# Designing a minibinder against a Rhodococcus DUF732 protein

The target is a DUF732 domain-containing protein from an unclassified Rhodococcus.

Target sequence: MSVTTAPPLLDERGERLKEALGEAGLASGLTDGTVLAVARGLCDQVAAGVPEERILDTVRPIATYAASVSGTALSGDDAARRFVETTVGSYC

Starting minibinder: SELDYEELDAELKRLSKELPRKEYIKKVKKYLEELKEKIKDRAKRNKVLKKLYNLIEALLREIDRWANSDDWDFYVNFFRAILREIAEEIAENQ

A model of the two together, with the target as the first chain:
């Protein structure tokens, strides 16, 4: 019997991020794997000095989706900004 | 025919290292279009699938711009994570 149907993927740092995204209205519908992959990538982009506007454009689709499935009324731009700010503040 | 997401994920990772970015993006776009078609009719009556349909459309509009990124490995990993999310949500909303 496969345990992959249930086991959590998040360590303590990832759990804090998921909680922070949830409080921001952005995480209730995303899988743990998505949260981690996006967060890791965002932190790498920030550390590499990628312009914020480019980072925001990249995450806008998934952030818009996250807000929508969470029932949060945000524009795509506002969802992207909140997603990035939350991730940088709580995971990076 | 039916494709195992684990096999697809492994293939996408391999192709990102072997193909020019434009060719890789063409393959990802084709897969996204196939997913969109797969859920099109169900999205009319299922809110979650409708939101996934909109996500796929947004990705299709943005993906060509990603070829100009300074960090291609980020975008490859980002695509793979989002595709897994879509696949898992489709399975949960059969």
């Amino acid at each position: 019997m496969s345990v992959t149907t249930a086991p959590p993927l998040l360590d303590e740092r990832g759990e804090r991020l998921k909680e922070a995204l949830g409080e921001a209205g952005l995480a209730s519908g995303l899988t743990d794997g998505t949260v981690l992959a996006v967060a890791r990538g965002l932190c790498d982009q920030v550390a590499a000095g990628v312009p914020e506007e480019r980072i925001l454009d990249t995450v806008r689709p998934i952030a818009t989706y996250a807000a929508s499935v969470s029932g949060t009324a945000l524009s795509g731009d506002d969802a992207a900004r909140r997603f990035v700010e939350t991730t940088v503040g709580s995971y990076c | 025919s039916e494709l195992d997401y684990e096999e697809l994920d492994a293939e996408l990772k391999r192709l990102s290292k072997e193909l020019p970015r434009k060719e890789y993006i063409k393959k990802v776009k084709k897969y996204l279009e196939e997913l969109k078609e797969k859920i099109k009719d169900r999205a009319k009556r299922n809110k979650v699938l409708k939101k996934l349909y909109n996500l796929i459309e947004a990705l299709l509009r943005e993906i060509d711009r990603w070829a100009n990124s300074d960090d291609w490995d980020f975008y490859v990993n980002f695509f793979r994570a989002i595709l897994r999310e879509i696949a898992e949500e489709i399975a949960e909303n059969q």

All structures and binding outcomes here are computational predictions, and none has been measured.

## Near the target's G29 and Y65

Step 1 changes the binder's L to F at position 55 and E to K at position 89. The predicted association is favored over that of the starting design. On helix 3, F55 lies against the target's P61, I62 and Y65, as the leucine did, but offers them a broad aromatic face. On helix 4, E89 only grazed the target's G29 and Y65, whereas K89 donates a hydrogen bond to the G29 backbone. Either change could supply the gain, which comes despite a lost salt bridge between the binder's E62 and the target's R60. Both are carried forward into the parent, the best design so far, from which the next change is made.

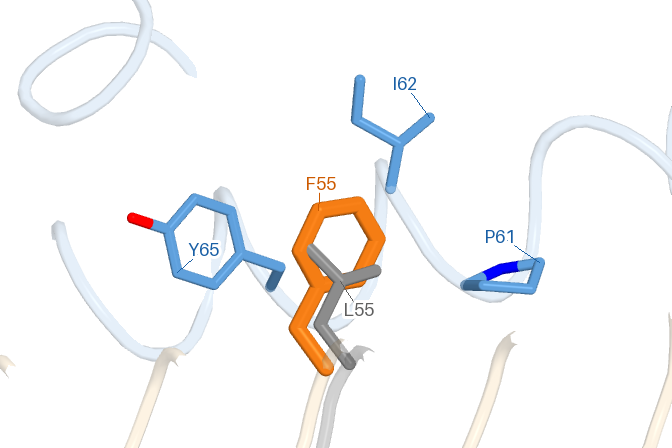
L to F at position 55, with the old side chain in gray, the new one in orange and the target's P61, I62 and Y65 in blue. Dashes in these pictures mark polar contacts in a single prediction; some don't hold up in repeat predictions, and the text doesn't count them.

Step 2 changes K to D at position 89, and the modelled interaction loses much of its strength against the parent. The hydrogen bond to the target's G29 disappears, leaving only a faint contact with its T31. Aspartate is short and cannot donate to a backbone carbonyl, which probably contributes to the loss. K89 stays.

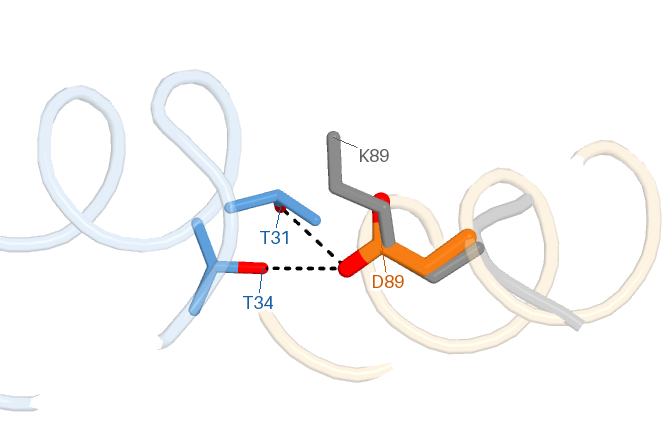
K to D at position 89 near the target's T31 and T34, with the old binder laid onto the new pose.

Step 3 changes K to I at position 51 and E to V at position 62, and the predicted effect on binding is unfavorable. Both sit on helix 3. I51 keeps the lysine's contacts with the target's S68 and V69 and adds Y65, but cannot hydrogen bond to the S68 backbone. Position 62 remains marginal, skimming the target's P61 before and after. The missing bond may matter, as may placing two β-branched residues in a helix, but their shares cannot be separated. Neither change is kept.

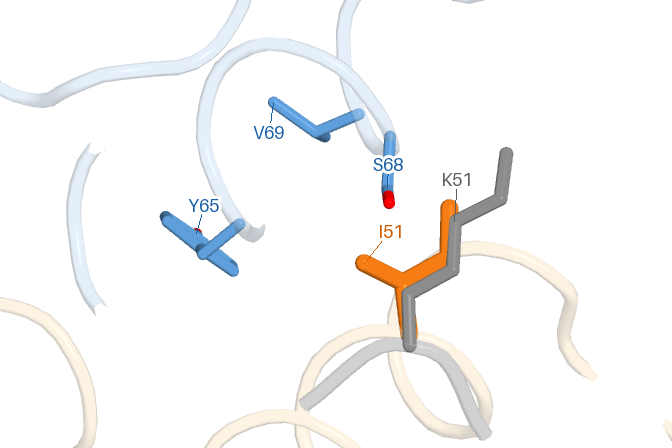
K to I at position 51, beside the target's Y65, S68 and V69.

Step 4 changes K to F at position 89, and computed binding falls far below the parent's. The ring gives up the hydrogen bond to the target's G29 and finds no lasting contact in return. With step 2, this suggests that the target's loop favors a flexible donor here over either an acid or hydrophobic bulk. The parent keeps K89.

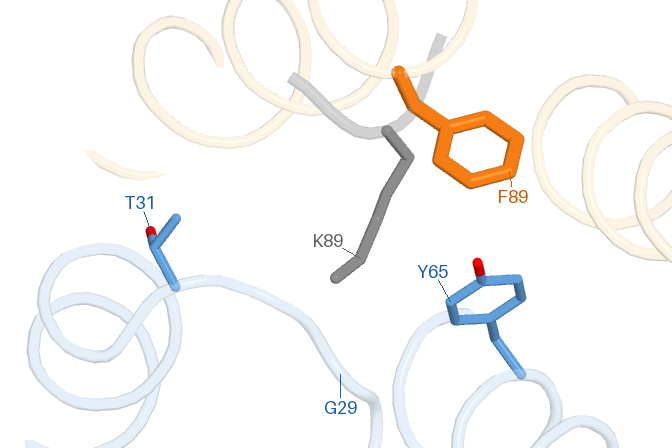
K to F at position 89, with the target's G29, T31 and Y65.

## The binder's aromatic residues and their surroundings

Step 5 changes F to Q at position 74 and F to T at position 78. This variant is expected to bind much more weakly than the parent. On helix 4, F74 covered the target's G41, Q45 and T58, while F78 met its V38, T58 and I62. Q74 no longer reaches G41, and T78 loses V38 and only brushes the others. The binder settles into a different position, and its Y75 loses a hydrogen bond to the target's T58. Removing so much nonpolar surface probably undermines the fit, though neither change can be blamed alone. Both are discarded.

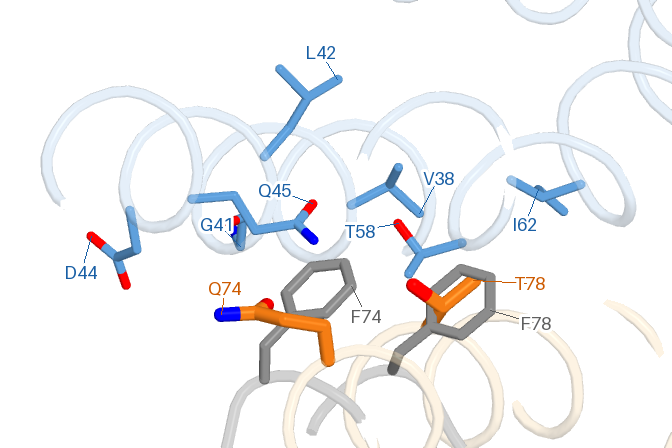
F to Q at position 74 and F to T at position 78, facing the target's V38, G41, Q45, T58 and I62.

Step 6 changes W to Y at position 66 and gives essentially no change in predicted affinity. The tryptophan on helix 3 rested against the target's T58, while the smaller tyrosine makes only light contact with its D57, T58 and P61. A salt bridge also appears between the binder's D70 and the target's R54. Close contact from position 66 therefore seems dispensable, or easily offset. With no gain, W66 remains.

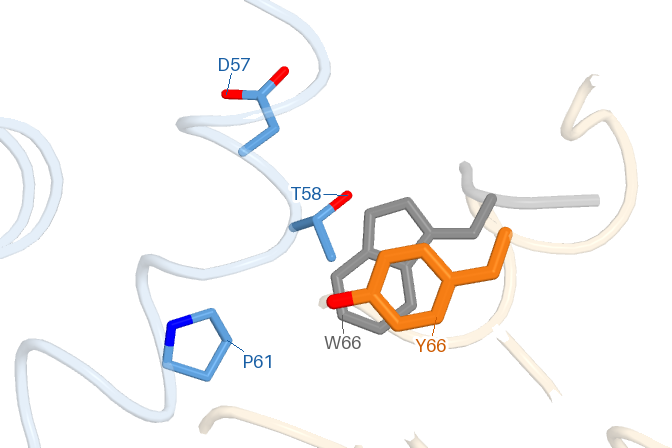
W to Y at position 66, near the target's D57, T58 and P61.

Step 7 changes L to F at position 52, and the modelled association is strongly disfavored relative to the parent. Both side chains reach from helix 3 to the target's Y65, so their contacts do not explain the loss. The binder's F78 also slips away from the target's I62. A rigid ring may fit the available space less well than leucine, and L52 is retained.

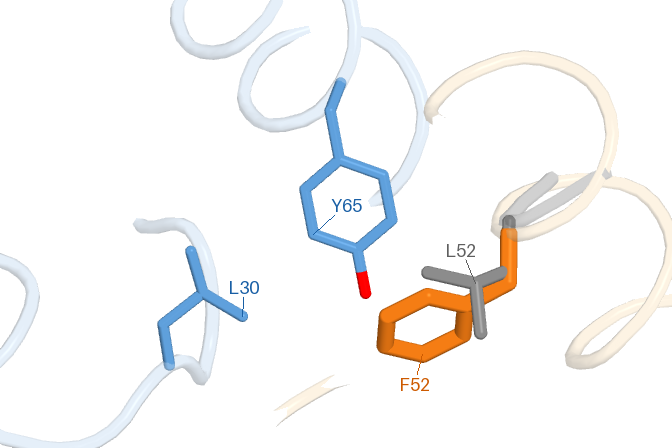
L to F at position 52, with the target's L30 and Y65.

Step 8 changes F to D at position 74 and Y to W at position 75. The predicted interaction loses strength against the parent. D74 abandons the ring's contacts with the target's G41, Q45 and T58 and brings a negative charge close to its D44. W75 still leans on the target's T58 but lacks the tyrosine's hydrogen bond to it. Repulsion, poorer packing and the missing bond are all plausible causes, and the pair is dropped.

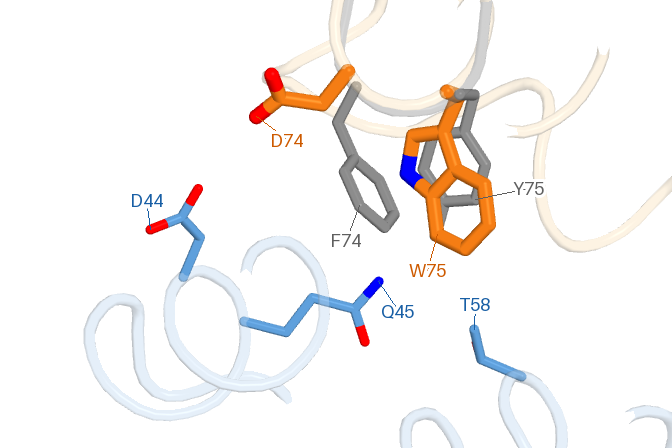
F to D at position 74 and Y to W at position 75 near the target's D44, Q45 and T58, with the old binder laid onto the new pose.

## Helix 3 along the target's D57 to V69

Step 9 changes L to H at position 52 and R to E at position 65, and the computed effect on binding is highly unfavorable. The variant cannot be placed reliably on the target, so its contacts are unknown. In the parent, L52 touches the target's Y65, and R65 forms a salt bridge with the target's D57, although it also lies near the like-charged R60. Histidine puts a polar ring at a nonpolar contact, and glutamate could repel D57. Either might account for the result, and neither is kept.

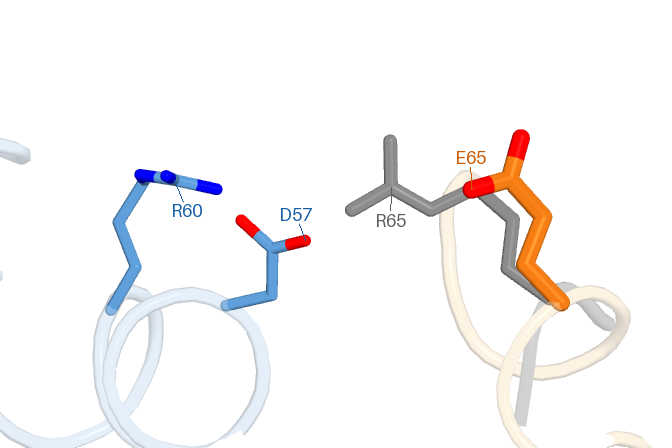
R to E at position 65 near the target's D57 and R60, with the variant laid onto the parent's pose.

Step 10 changes F to D at position 55, and predicted binding drops sharply from the parent's. The binder repositions, with D55 leaving the target's P61 and I62 to touch its Y65 and V69 and hydrogen bond to S68. The binder's L52 and L59 also lose their contacts with the target's Y65 and P61, respectively. A small charged group appears to be a poor cover for this hydrophobic patch, even with a new hydrogen bond. F55 stays.

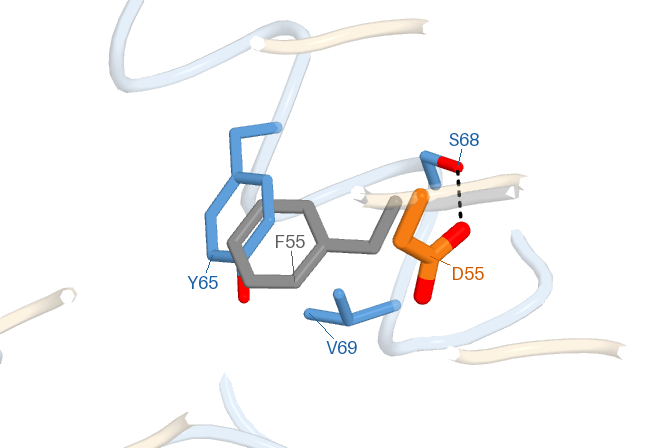
F to D at position 55 beside the target's Y65, S68 and V69, with the old binder laid onto the new pose.

## Helix 4 near the target's L30 and T34

Step 11 changes I to Q at position 82, giving a variant expected to bind far more weakly than the parent. No dependable bound arrangement emerges. I82 makes only slight contact with the target's I62, too little to explain such a loss. It may instead support the binder's fold or a nonpolar environment in which an amide is costly. The isoleucine is kept.

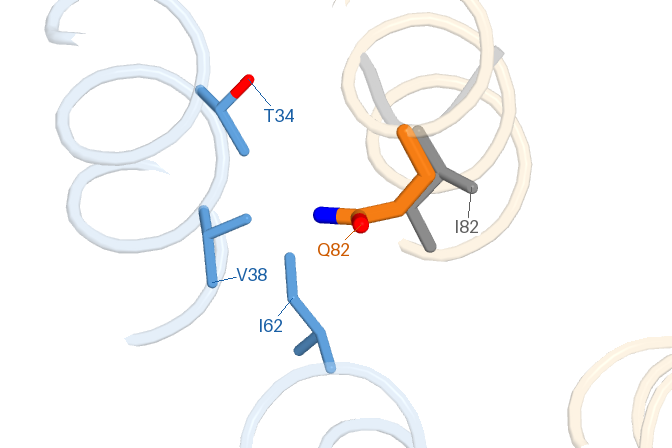
I to Q at position 82 near the target's T34, V38 and I62, with the variant laid onto the parent's pose.

Step 12 changes E to Q at position 85, with about the same predicted affinity as the parent. Like glutamate, glutamine lies against the target's L30 and hydrogen bonds to its T31 and T34. It also bonds to the target's G29 backbone, while the binder's K89 lets go of it. The negative charge thus seems unnecessary, and Q85 may compensate for the lysine's lost bond. The parent is unchanged.

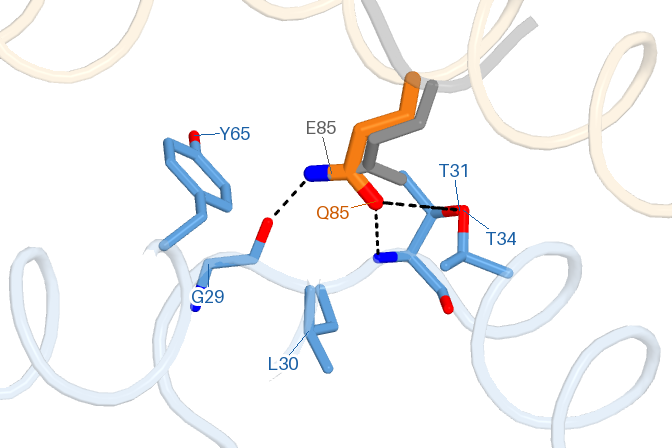
E to Q at position 85, among the target's G29, L30, T31, T34 and Y65.

Step 13 changes E to M at position 85, and the predicted association is favored over the parent's. Methionine gives up the glutamate's hydrogen bonds and nestles among the target's L30, T31, T34 and Y65. Nearby, the binder's A81 gains contact and a backbone hydrogen bond with the target's T34, and K89 closes against the target's G29. Since removing the charge alone did little, the benefit probably comes from a flexible nonpolar chain fitting this site. The contact between the binder's F78 and the target's I62 is lost here too, so its loss alone is a poor explanation for step 7. M85 is carried forward in the new parent.

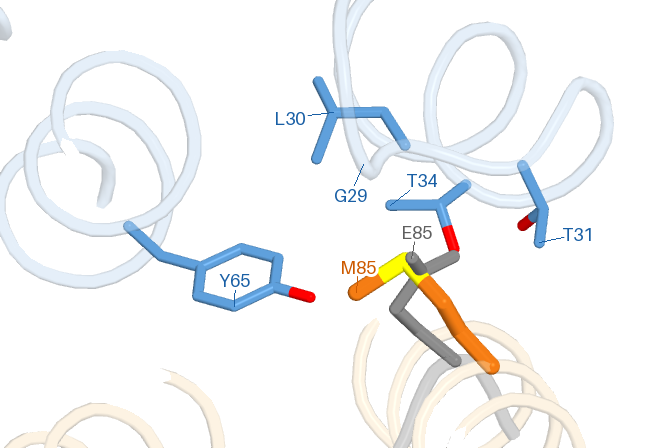
E to M at position 85, among the target's G29, L30, T31, T34 and Y65.

## Around the target's T58, P61 and S68

Step 14 changes A to F at position 58 of the binder, and the modelled interaction becomes far weaker than the parent's. The alanine on helix 3 scarcely reached the target's P61, whereas the ring presses against both P61 and T64. The binder's R65 also comes near the target's like-charged R60. Added contact does not explain a loss, but the ring may be too bulky or rigid here. A58 stays.

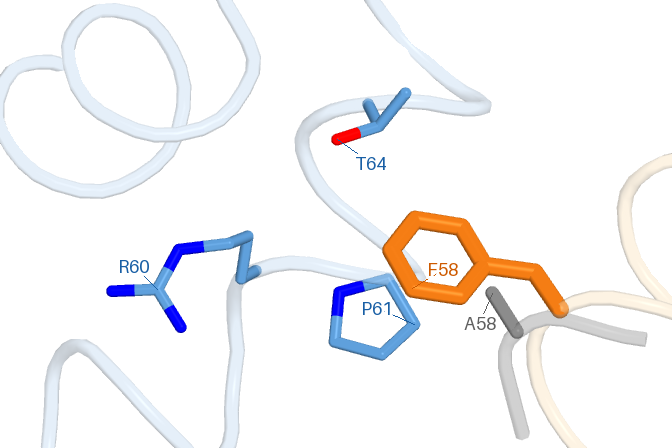
A to F at binder position 58, beside the target's R60, P61 and T64.

Step 15 changes F to Y at position 74, and the predicted effect on binding is unfavorable. The ring keeps the target's G41 and T58 but trades Q45 for V38, and its hydroxyl makes no hydrogen bond to the target. Accommodating that polar group may be the cost, consistent with the losses when Q or D occupied this position alongside other changes. F74 is retained.

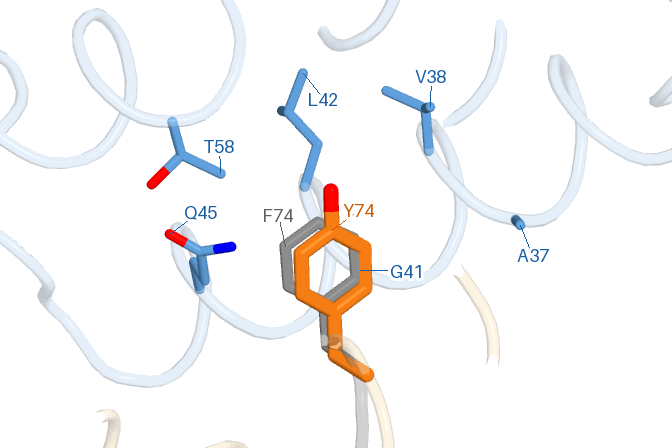
F to Y at position 74, with the target's V38, G41, Q45 and T58.

Step 16 changes Y to S at position 75, and computed binding is down from the parent's. Tyrosine both touched and hydrogen bonded to the target's T58, while serine holds no persistent contact. Tryptophan kept only the packing in step 8, and serine keeps only a hydroxyl, so tyrosine's value may lie in combining reach with a polar tip. Y75 stays.

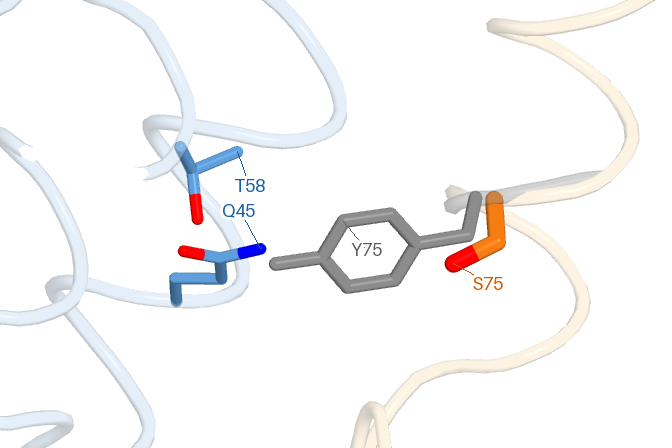
Y to S at position 75, near the target's Q45 and T58.

Step 17 changes A to L at position 58, and binding is expected to be on par with the parent's. Leucine goes beyond alanine's glancing contact to meet the target's P61 and T64, just as phenylalanine did. The contrast with step 14 suggests that a smaller, more adaptable side chain fits where the ring does not, although the extra contact brings no evident benefit. The parent keeps A58.

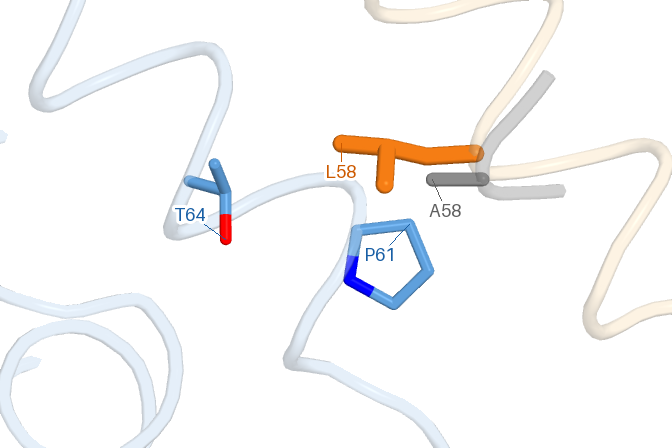
A to L at binder position 58, beside the target's P61 and T64.

Step 18 changes K to D at position 51, leaving predicted affinity about level with the parent's. Aspartate keeps the contacts with the target's S68 and V69, adds Y65 and still hydrogen bonds to S68. The binder's K47 takes over the bond to the S68 backbone. Either charge therefore seems acceptable when hydrogen bonding to S68 survives. The change is not adopted.

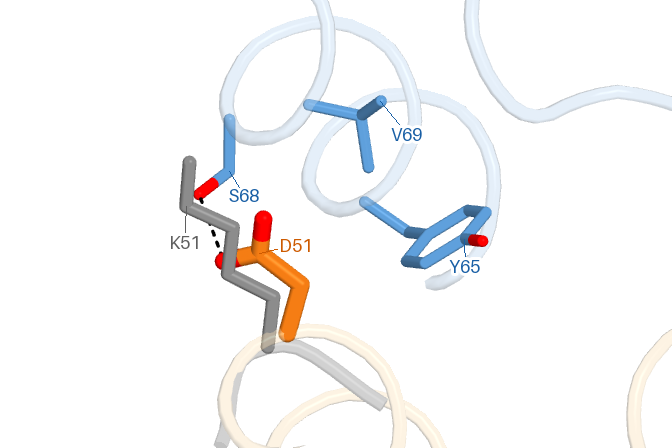
K to D at position 51, beside the target's Y65, S68 and V69.

## The interface as a whole

The best design is the parent made in step 13, carrying L to F at position 55, E to M at position 85 and E to K at position 89. It is predicted to bind far better than the starting design, and its interface is modelled with confidence.

Final sequence: SELDYEELDAELKRLSKELPRKEYIKKVKKYLEELKEKIKDRAKRNKVLKKLYNFIEALLREIDRWANSDDWDFYVNFFRAILRMIAEKIAENQ

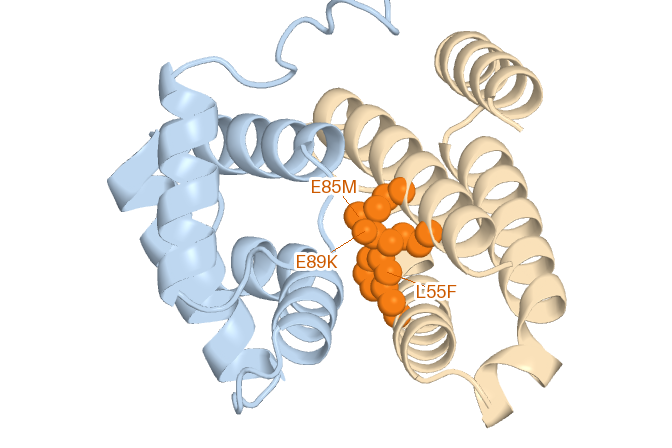
The final complex, with the target in pale blue, the binder in pale orange and the side chains that differ from the start as orange spheres.

The predictions favor a largely nonpolar face on helices 3 and 4. On helix 3, F55 covers the target's P61, I62 and Y65, supported by leucine at position 52. On helix 4, they favor F74 over the target's G41, Q45 and T58, a nonpolar residue at position 82, and methionine at position 85 against the target's L30, T31, T34 and Y65. F78, against the target's V38, is worth keeping, although it was never changed alone.

Selected hydrogen bonds complete this face: the binder's Y75 to the target's T58, K89 to the target's G29 backbone, and probably a polar residue of either charge at position 51 to the target's S68. Binder position 66 tolerates W or Y, and position 58 tolerates A or L.

The predictions argue against phenylalanine at binder positions 52, 58 and 89, aspartate at 55 and 89, glutamine at 82, tyrosine at 74 and serine at 75. Acids facing the target's D44 or D57 are also suspect, though that evidence comes only from paired changes.